A phenylalanine on a strand near the target's N terminus sits where two loops of the starting nanobody, CDR2 and CDR3, converge. The target is an RNA-binding S4 domain-containing protein. All structures here are computed, and every effect on binding is a prediction rather than a measurement.

Target sequence: MTSFKINSEYIELIKLLKACGVAENGGHAQAMVDAGDIRVNGEIEKRKRAKLKPGDKVETPQGSITIE

Starting nanobody: QVQLQESGGGLVQAGGSLRLSCTTSGFTSSIKAISWFRQAPGEEREFVGAINWGGEYSYYADSVKGRFTISRDNAKNTFYLQMNSLKTEDTAVYYCAASKREGLMRTGPEYYDYWGQGTQVTVSS

Co-folded model of the target and the binder:
Amino acid sequence: MTSFKINSEYIELIKLLKACGVAENGGHAQAMVDAGDIRVNGEIEKRKRAKLKPGDKVETPQGSITIE
Amino acid sequence: QVQLQESGGGLVQAGGSLRLSCTTSGFTSSIKAISWFRQAPGEEREFVGAINWGGEYSYYADSVKGRFTISRDNAKNTFYLQMNSLKTEDTAVYYCAASKREGLMRTGPEYYDYWGQGTQVTVSS
């Protein structure tokens, strides 16, 4: 159970993947999203700029991240 | 070059609070993240938490989550580790570290490029 704290109302999905280190760079993050490797709140998320808010759960190949 | 200097360590009773400071200096434009690690005698350095340079996101080890908070001050050259509800197992030398890479969940010491000298925190029962 991994929590990632943000100081704003939201973080974009691509930025989260880079900021937490699941993706090495923006291109890697975009490829993961395009491949369907990322779920948000149980659903595959294909929107690279999806806005994630405190309470959202992001499932990645490396584990689940809860936004706080 | 980047220099990191910790301060604020000391002796505190269990249940108490302490705030550590990490002052950064030198050529910091390449720094993406600041973290705190700790090392108890006979143990390896343990990740405590990290914050990105801008102070926008943070990530904490489970053992300190909810008790420790990392923040950046308005002067932009000092980061704090606020430690609340301290336990005797928090006793360690605390190190500030800086990375040229963002990925805050990459918690191994090998991901950090610059290190301070450490400050001792001792929590008595």

Numbering is sequential along each chain. In the starting design, the first baseline, CDR2 forms backbone hydrogen bonds with target Lys5 and Asn7, while CDR3 bonds to the backbone of target Ala19, Cys20 and Gly21 at the end of a helix. Binder Tyr57, Tyr59, Leu104 and Met105 surround that phenylalanine, Phe4.

In the first trial, alanine in place of binder Tyr57, aspartate in place of Tyr59 and isoleucine in place of Leu104 together likely disfavor complex formation. All three original residues touch target Phe4, and Tyr57 also reaches target Ile6, Ile11 and Ala19. The variant cannot be placed reliably. Lost aromatic packing is a plausible cause, but no single substitution can be blamed.

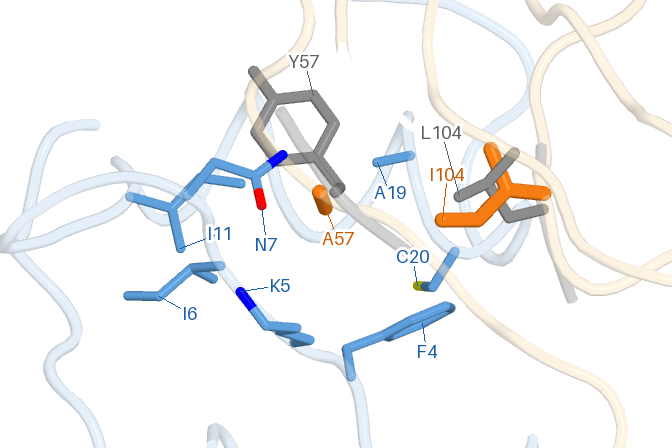
Alanine in place of Tyr57 and isoleucine in place of Leu104 near target Phe4, Ile6 and Ala19, with old side chains gray, new ones orange and target residues blue. These views use one predicted model apiece and draw its polar contacts as dashes; the description keeps to bonds found in a majority of the models.

The binder is changed by methionine in place of Gly103, in CDR3. What follows for predicted binding is severe impairment. The glycine only grazes target Lys18 through Gly21, and the variant has no dependable bound model. There may be no room for a side chain against the helix end.

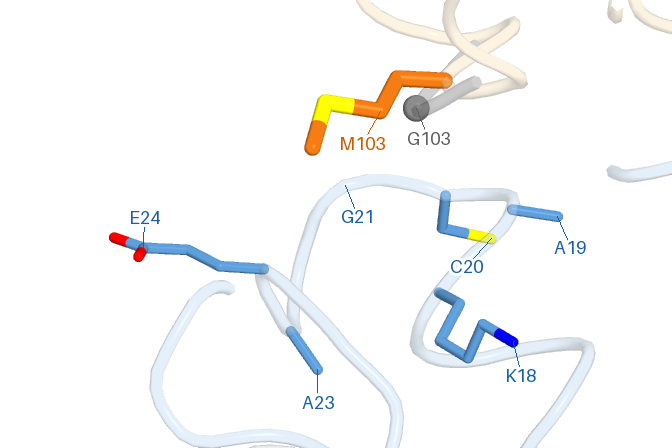
Methionine in place of Gly103, beside target Lys18 through Gly21, Ala23 and Glu24.

Consider proline in place of the same Gly103. Relative to the baseline, predicted affinity is greatly lowered, again without a trustworthy pose. Proline adds bulk, restricts the backbone and removes its amide hydrogen, any of which could disturb a loop shaped around glycine.

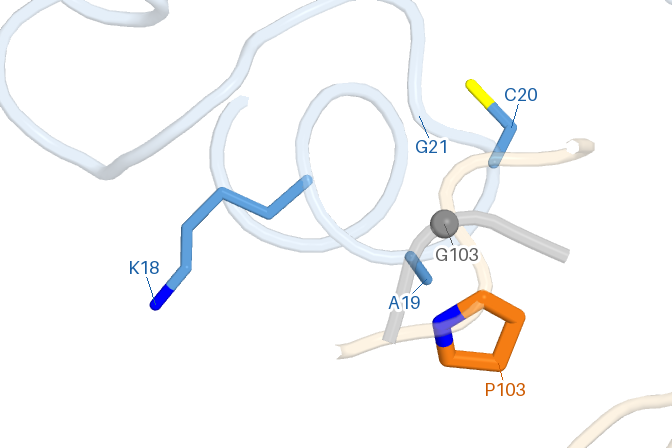
Proline in place of Gly103, laid onto the earlier design's pose beside target Lys18 through Gly21.

It seems that phenylalanine in place of binder Glu102 is unfavorable to modeled binding. The CDR3 glutamate rests against target Ala19, whereas the ring lies against target Lys18. Giving up a negative charge near a lysine-bearing helix may cost more than the new packing returns.

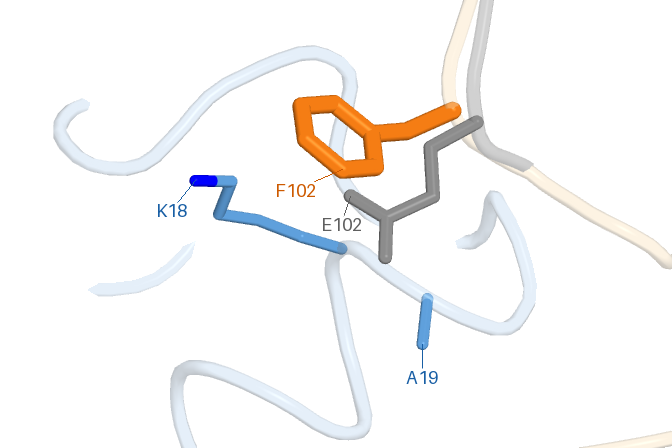
Phenylalanine in place of Glu102, with target Lys18 and Ala19.

Computationally, the binder carrying glycine in place of Met105 binds unfavorably compared with the baseline. This CDR3 methionine nestles among target Thr2, Phe4, Cys20 and Ile65, while its backbone bonds to Cys20. No convincing complex emerges with glycine, which presumably leaves that largely nonpolar patch uncovered and loosens the loop.

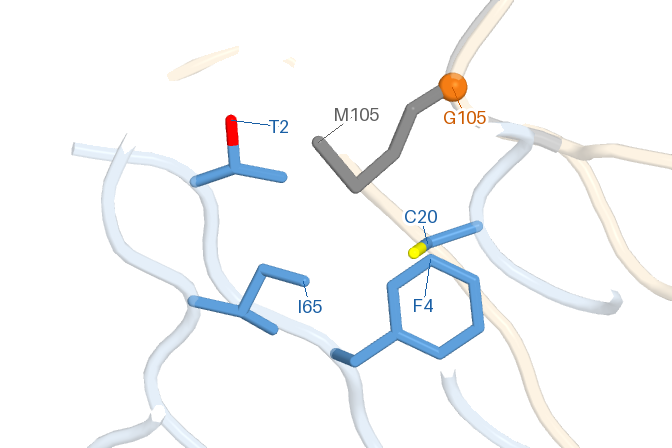
Glycine in place of Met105, with target Thr2, Phe4, Cys20 and Ile65.

Leucine in place of binder Ser58 likely favors complex formation strongly. This CDR2 position keeps its backbone hydrogen bond with target Lys5 and now packs against that residue too, although binder Tyr59 loses touch with target Phe4. Lysine's long hydrocarbon stem probably suits leucine better than small, polar serine. Leu58 enters the baseline.

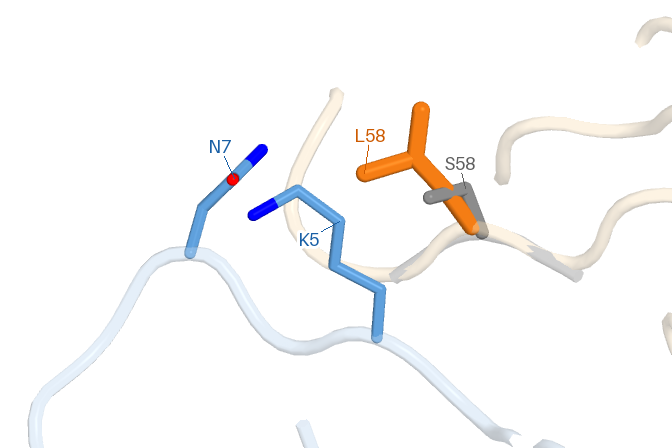
Leucine in place of Ser58, next to target Lys5 and Asn7.

The binder is next changed by aspartate in place of Glu102, isoleucine in place of Leu104 and tyrosine in place of Met105. What follows for predicted binding is a large impairment. In the baseline, Glu102 only brushes the target helix, while Leu104 and Met105 both touch target Phe4 and bond to the helix backbone. The variant's placement is uncertain. A rigid ring may fit poorly where flexible methionine sits, but this trial cannot separate the three substitutions.

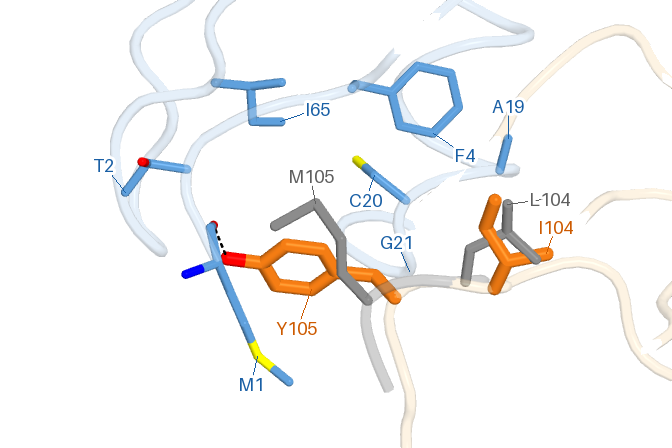
Tyrosine in place of Met105 and isoleucine in place of Leu104, near target Phe4, Ala19, Cys20 and Ile65.

Consider tryptophan alone in place of binder Met105. Relative to the baseline, computed affinity is sharply lowered. The indole still meets target Cys20 and Ile65 and adds Met1, Val22, Gln62 and Gly63, but it gives up Thr2, Phe4 and the backbone hydrogen bond with Cys20. Its bulk appears to shift the residue out of methionine's seat, and the wider reach does not compensate.

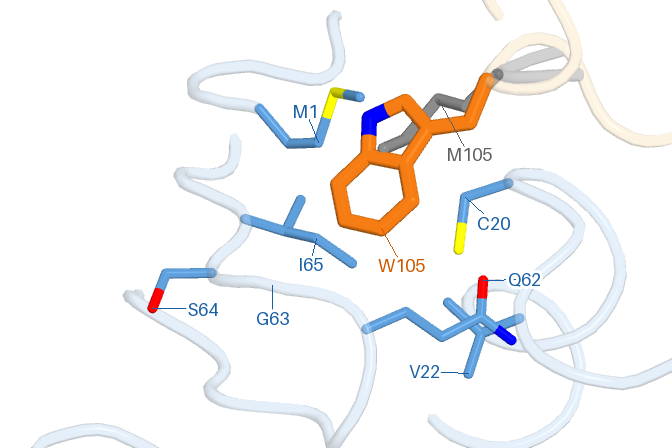
Tryptophan in place of Met105, with target Met1, Cys20, Val22 and Gln62 through Ile65.

It seems that tryptophan in place of binder Leu58, alanine in place of Ser99 and isoleucine in place of Leu104 are jointly favorable to modeled binding. Trp58 preserves the backbone bond with target Lys5 and extends its packing from Lys5 to Ile6 and Asn7. Position 99 has no lasting contact with the target in either form, and Ile104 meets target Phe4 and Ala19 as leucine does. The broad ring lying along the strand is one possible explanation, though the others may contribute. All three substitutions are carried forward.

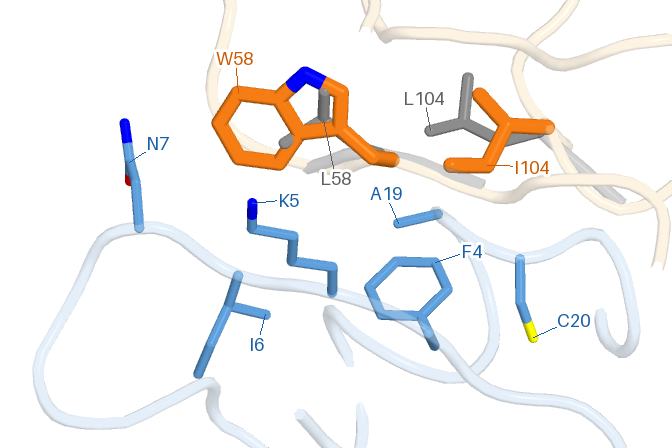
Tryptophan in place of Leu58 and isoleucine in place of Leu104, with target Phe4 through Asn7, Ala19 and Cys20.

Computationally, the binder carrying leucine in place of Gly55, asparagine in place of Tyr57 and glycine in place of Arg106 binds far less favorably than the baseline. Beforehand, the Gly55 backbone bonds to target Asn7, Tyr57 covers target Phe4, Ile6, Ile11, Lys15 and Ala19, and Arg106 leans on target Gly21 and bonds to its backbone. Afterward no reliable arrangement is found. Both loops are altered at once, so the damage could arise in either.

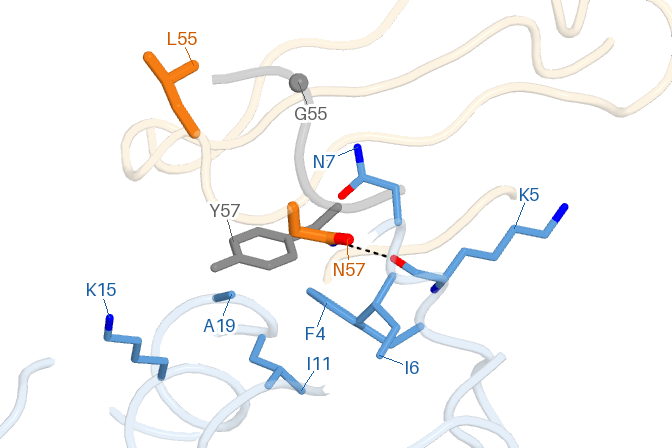
Asparagine in place of Tyr57 and leucine in place of Gly55, near target Phe4 through Asn7, Ile11, Lys15 and Ala19.

Lysine in place of binder Gly54 likely leaves complex formation essentially unaffected. Neither residue engages the target consistently from this CDR2 position. A salt bridge between binder Glu102 and target Lys15 disappears at no evident cost, which suggests that this particular pairing is dispensable. The baseline keeps glycine.

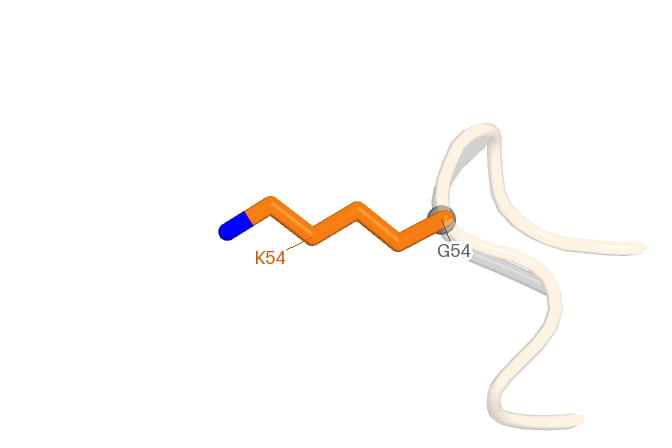
Lysine in place of Gly54, with no target residue near enough to be drawn.

The binder is changed by glutamine in place of Tyr57. What follows for predicted binding is a steep decline. Tyrosine spans the mostly nonpolar surface from target Phe4 and Ile6 on the strand to Lys15 and Ala19 on the helix, whereas the glutamine variant yields no credible complex. A flexible, polar amide probably cannot replace the flat ring there.

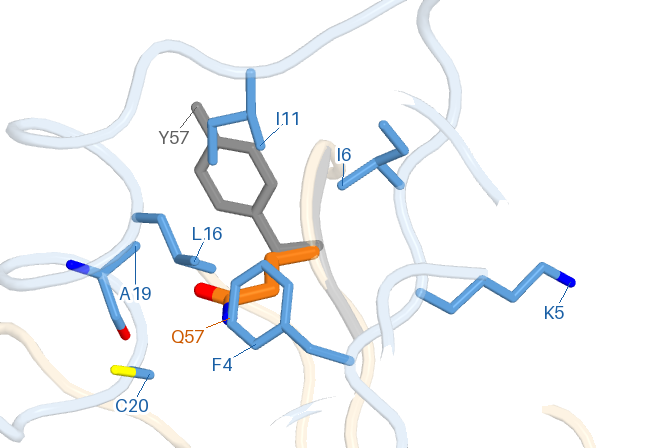
Glutamine in place of Tyr57, laid onto the earlier design's pose near target Phe4, Ile6, Ile11 and Ala19.

Consider histidine in place of binder Glu56. Expected affinity is neither appreciably raised nor lowered. The backbone hydrogen bond with target Asn7 persists, and the imidazole adds some packing against the same residue. This CDR2 position seems to work mainly through its backbone, and Glu56 stays in the baseline.

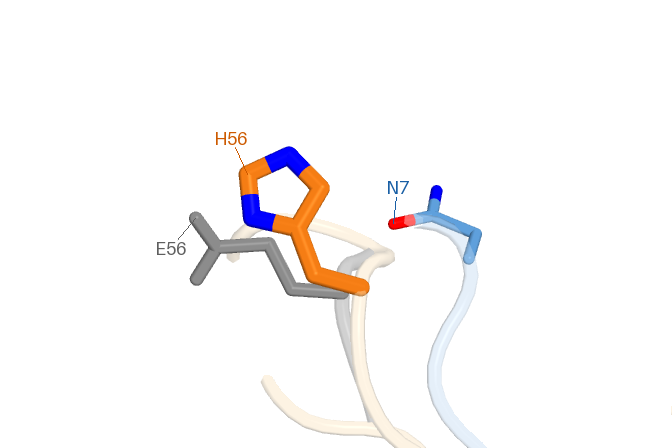
Histidine in place of Glu56, beside target Asn7.

It seems that threonine in place of binder Tyr59 is favorable to modeled binding. Tyrosine by now rests only on target Thr2, whereas threonine touches target Met1 and hydrogen-bonds to the backbone of Ser3. The framework also joins in: binder Phe47 meets target Met1, binder Asp62 bonds to the Met1 backbone, and binder Tyr60 lies against target Lys5. Meanwhile binder Tyr57 lets go of target Ile6, Ile11 and Lys15. The smaller side chain may allow the target's N terminus to settle closer to the nanobody. Thr59 joins the baseline.

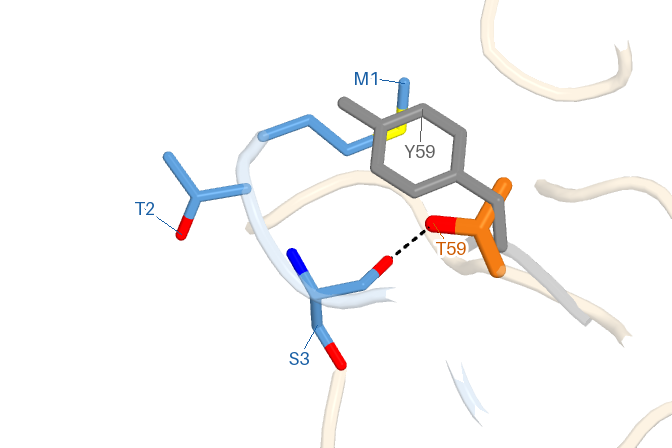
Threonine in place of Tyr59, with target Met1, Thr2 and Ser3.

Computationally, the binder carrying serine in place of Gly103 binds much less favorably than the baseline. The glycine now shares a backbone hydrogen bond with target Ala19, and the serine variant cannot be positioned with confidence. Since even a small side chain fares as methionine and proline do, the loop probably needs glycine's close approach or its backbone freedom.

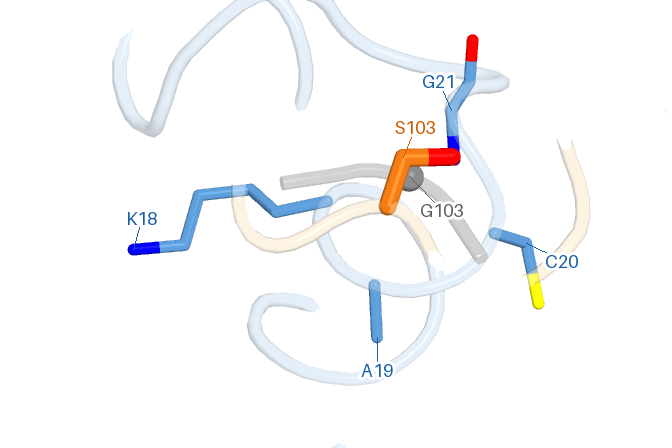
Serine in place of Gly103, beside target Lys18 through Gly21.

Leucine in place of binder Ile104, a return to the starting residue, likely disfavors complex formation strongly. Both isomers touch target Phe4 and bond to the backbone of Ala19, so the local contacts do not explain the result. Farther away, binder Tyr57 regains target Ile6, Ile11 and Lys15, while binder Phe47 and Thr59 lose target Met1 and binder Tyr60 loses target Lys5. Beta-branched isoleucine may help hold the orientation that engages the N terminus. Ile104 is retained.

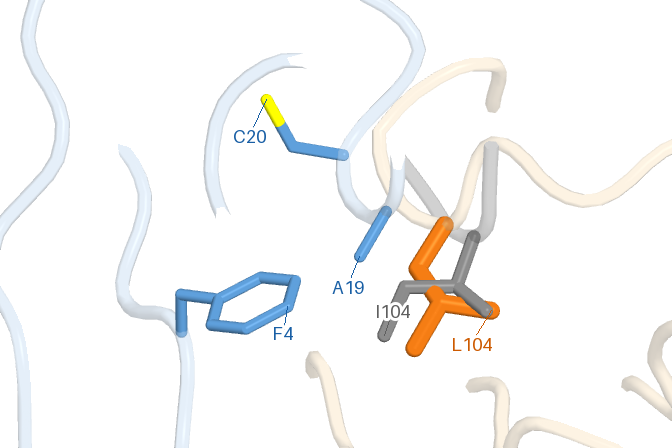
Leucine in place of Ile104, with target Phe4, Ala19 and Cys20.

The best design overall differs from the start by Trp58, Thr59, Ala99 and Ile104. It is predicted to bind far better than the starting nanobody, and its interface is modeled with confidence.

Final nanobody: QVQLQESGGGLVQAGGSLRLSCTTSGFTSSIKAISWFRQAPGEEREFVGAINWGGEYWTYADSVKGRFTISRDNAKNTFYLQMNSLKTEDTAVYYCAAAKREGIMRTGPEYYDYWGQGTQVTVSS

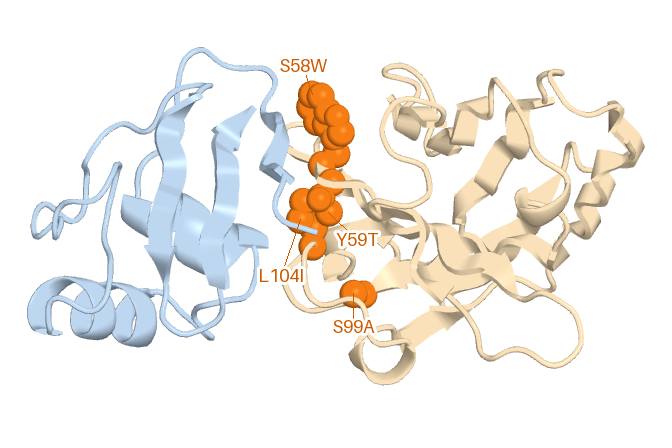
The whole final complex, with the target pale blue, the binder pale orange and the side chains that differ from the start as orange spheres.

The predictions favor a binder that pairs its CDR2 backbone with target Lys5 and Asn7, bonds through CDR3 to the backbone of target Ala19 through Gly21, and encloses target Phe4 between the loops. Around that ring they prefer aromatic tyrosine at binder position 57, isoleucine at 104 and flexible, nonpolar methionine at 105. Along the target's N-terminal strand they favor a large hydrophobic residue at 58 and small, hydrogen-bonding threonine at 59, with the framework reaching target Met1. Binder Arg106 and Lys65 form salt bridges with target Glu24 and Glu68 in the final model, though neither is tested alone.

Binder positions 54 and 56 each tolerate the one substitution tried. The models argue against any replacement of Gly103, a polar amide at 57, phenylalanine at 102, leucine at 104 once Thr59 is present, and either glycine or a bulky aromatic at 105.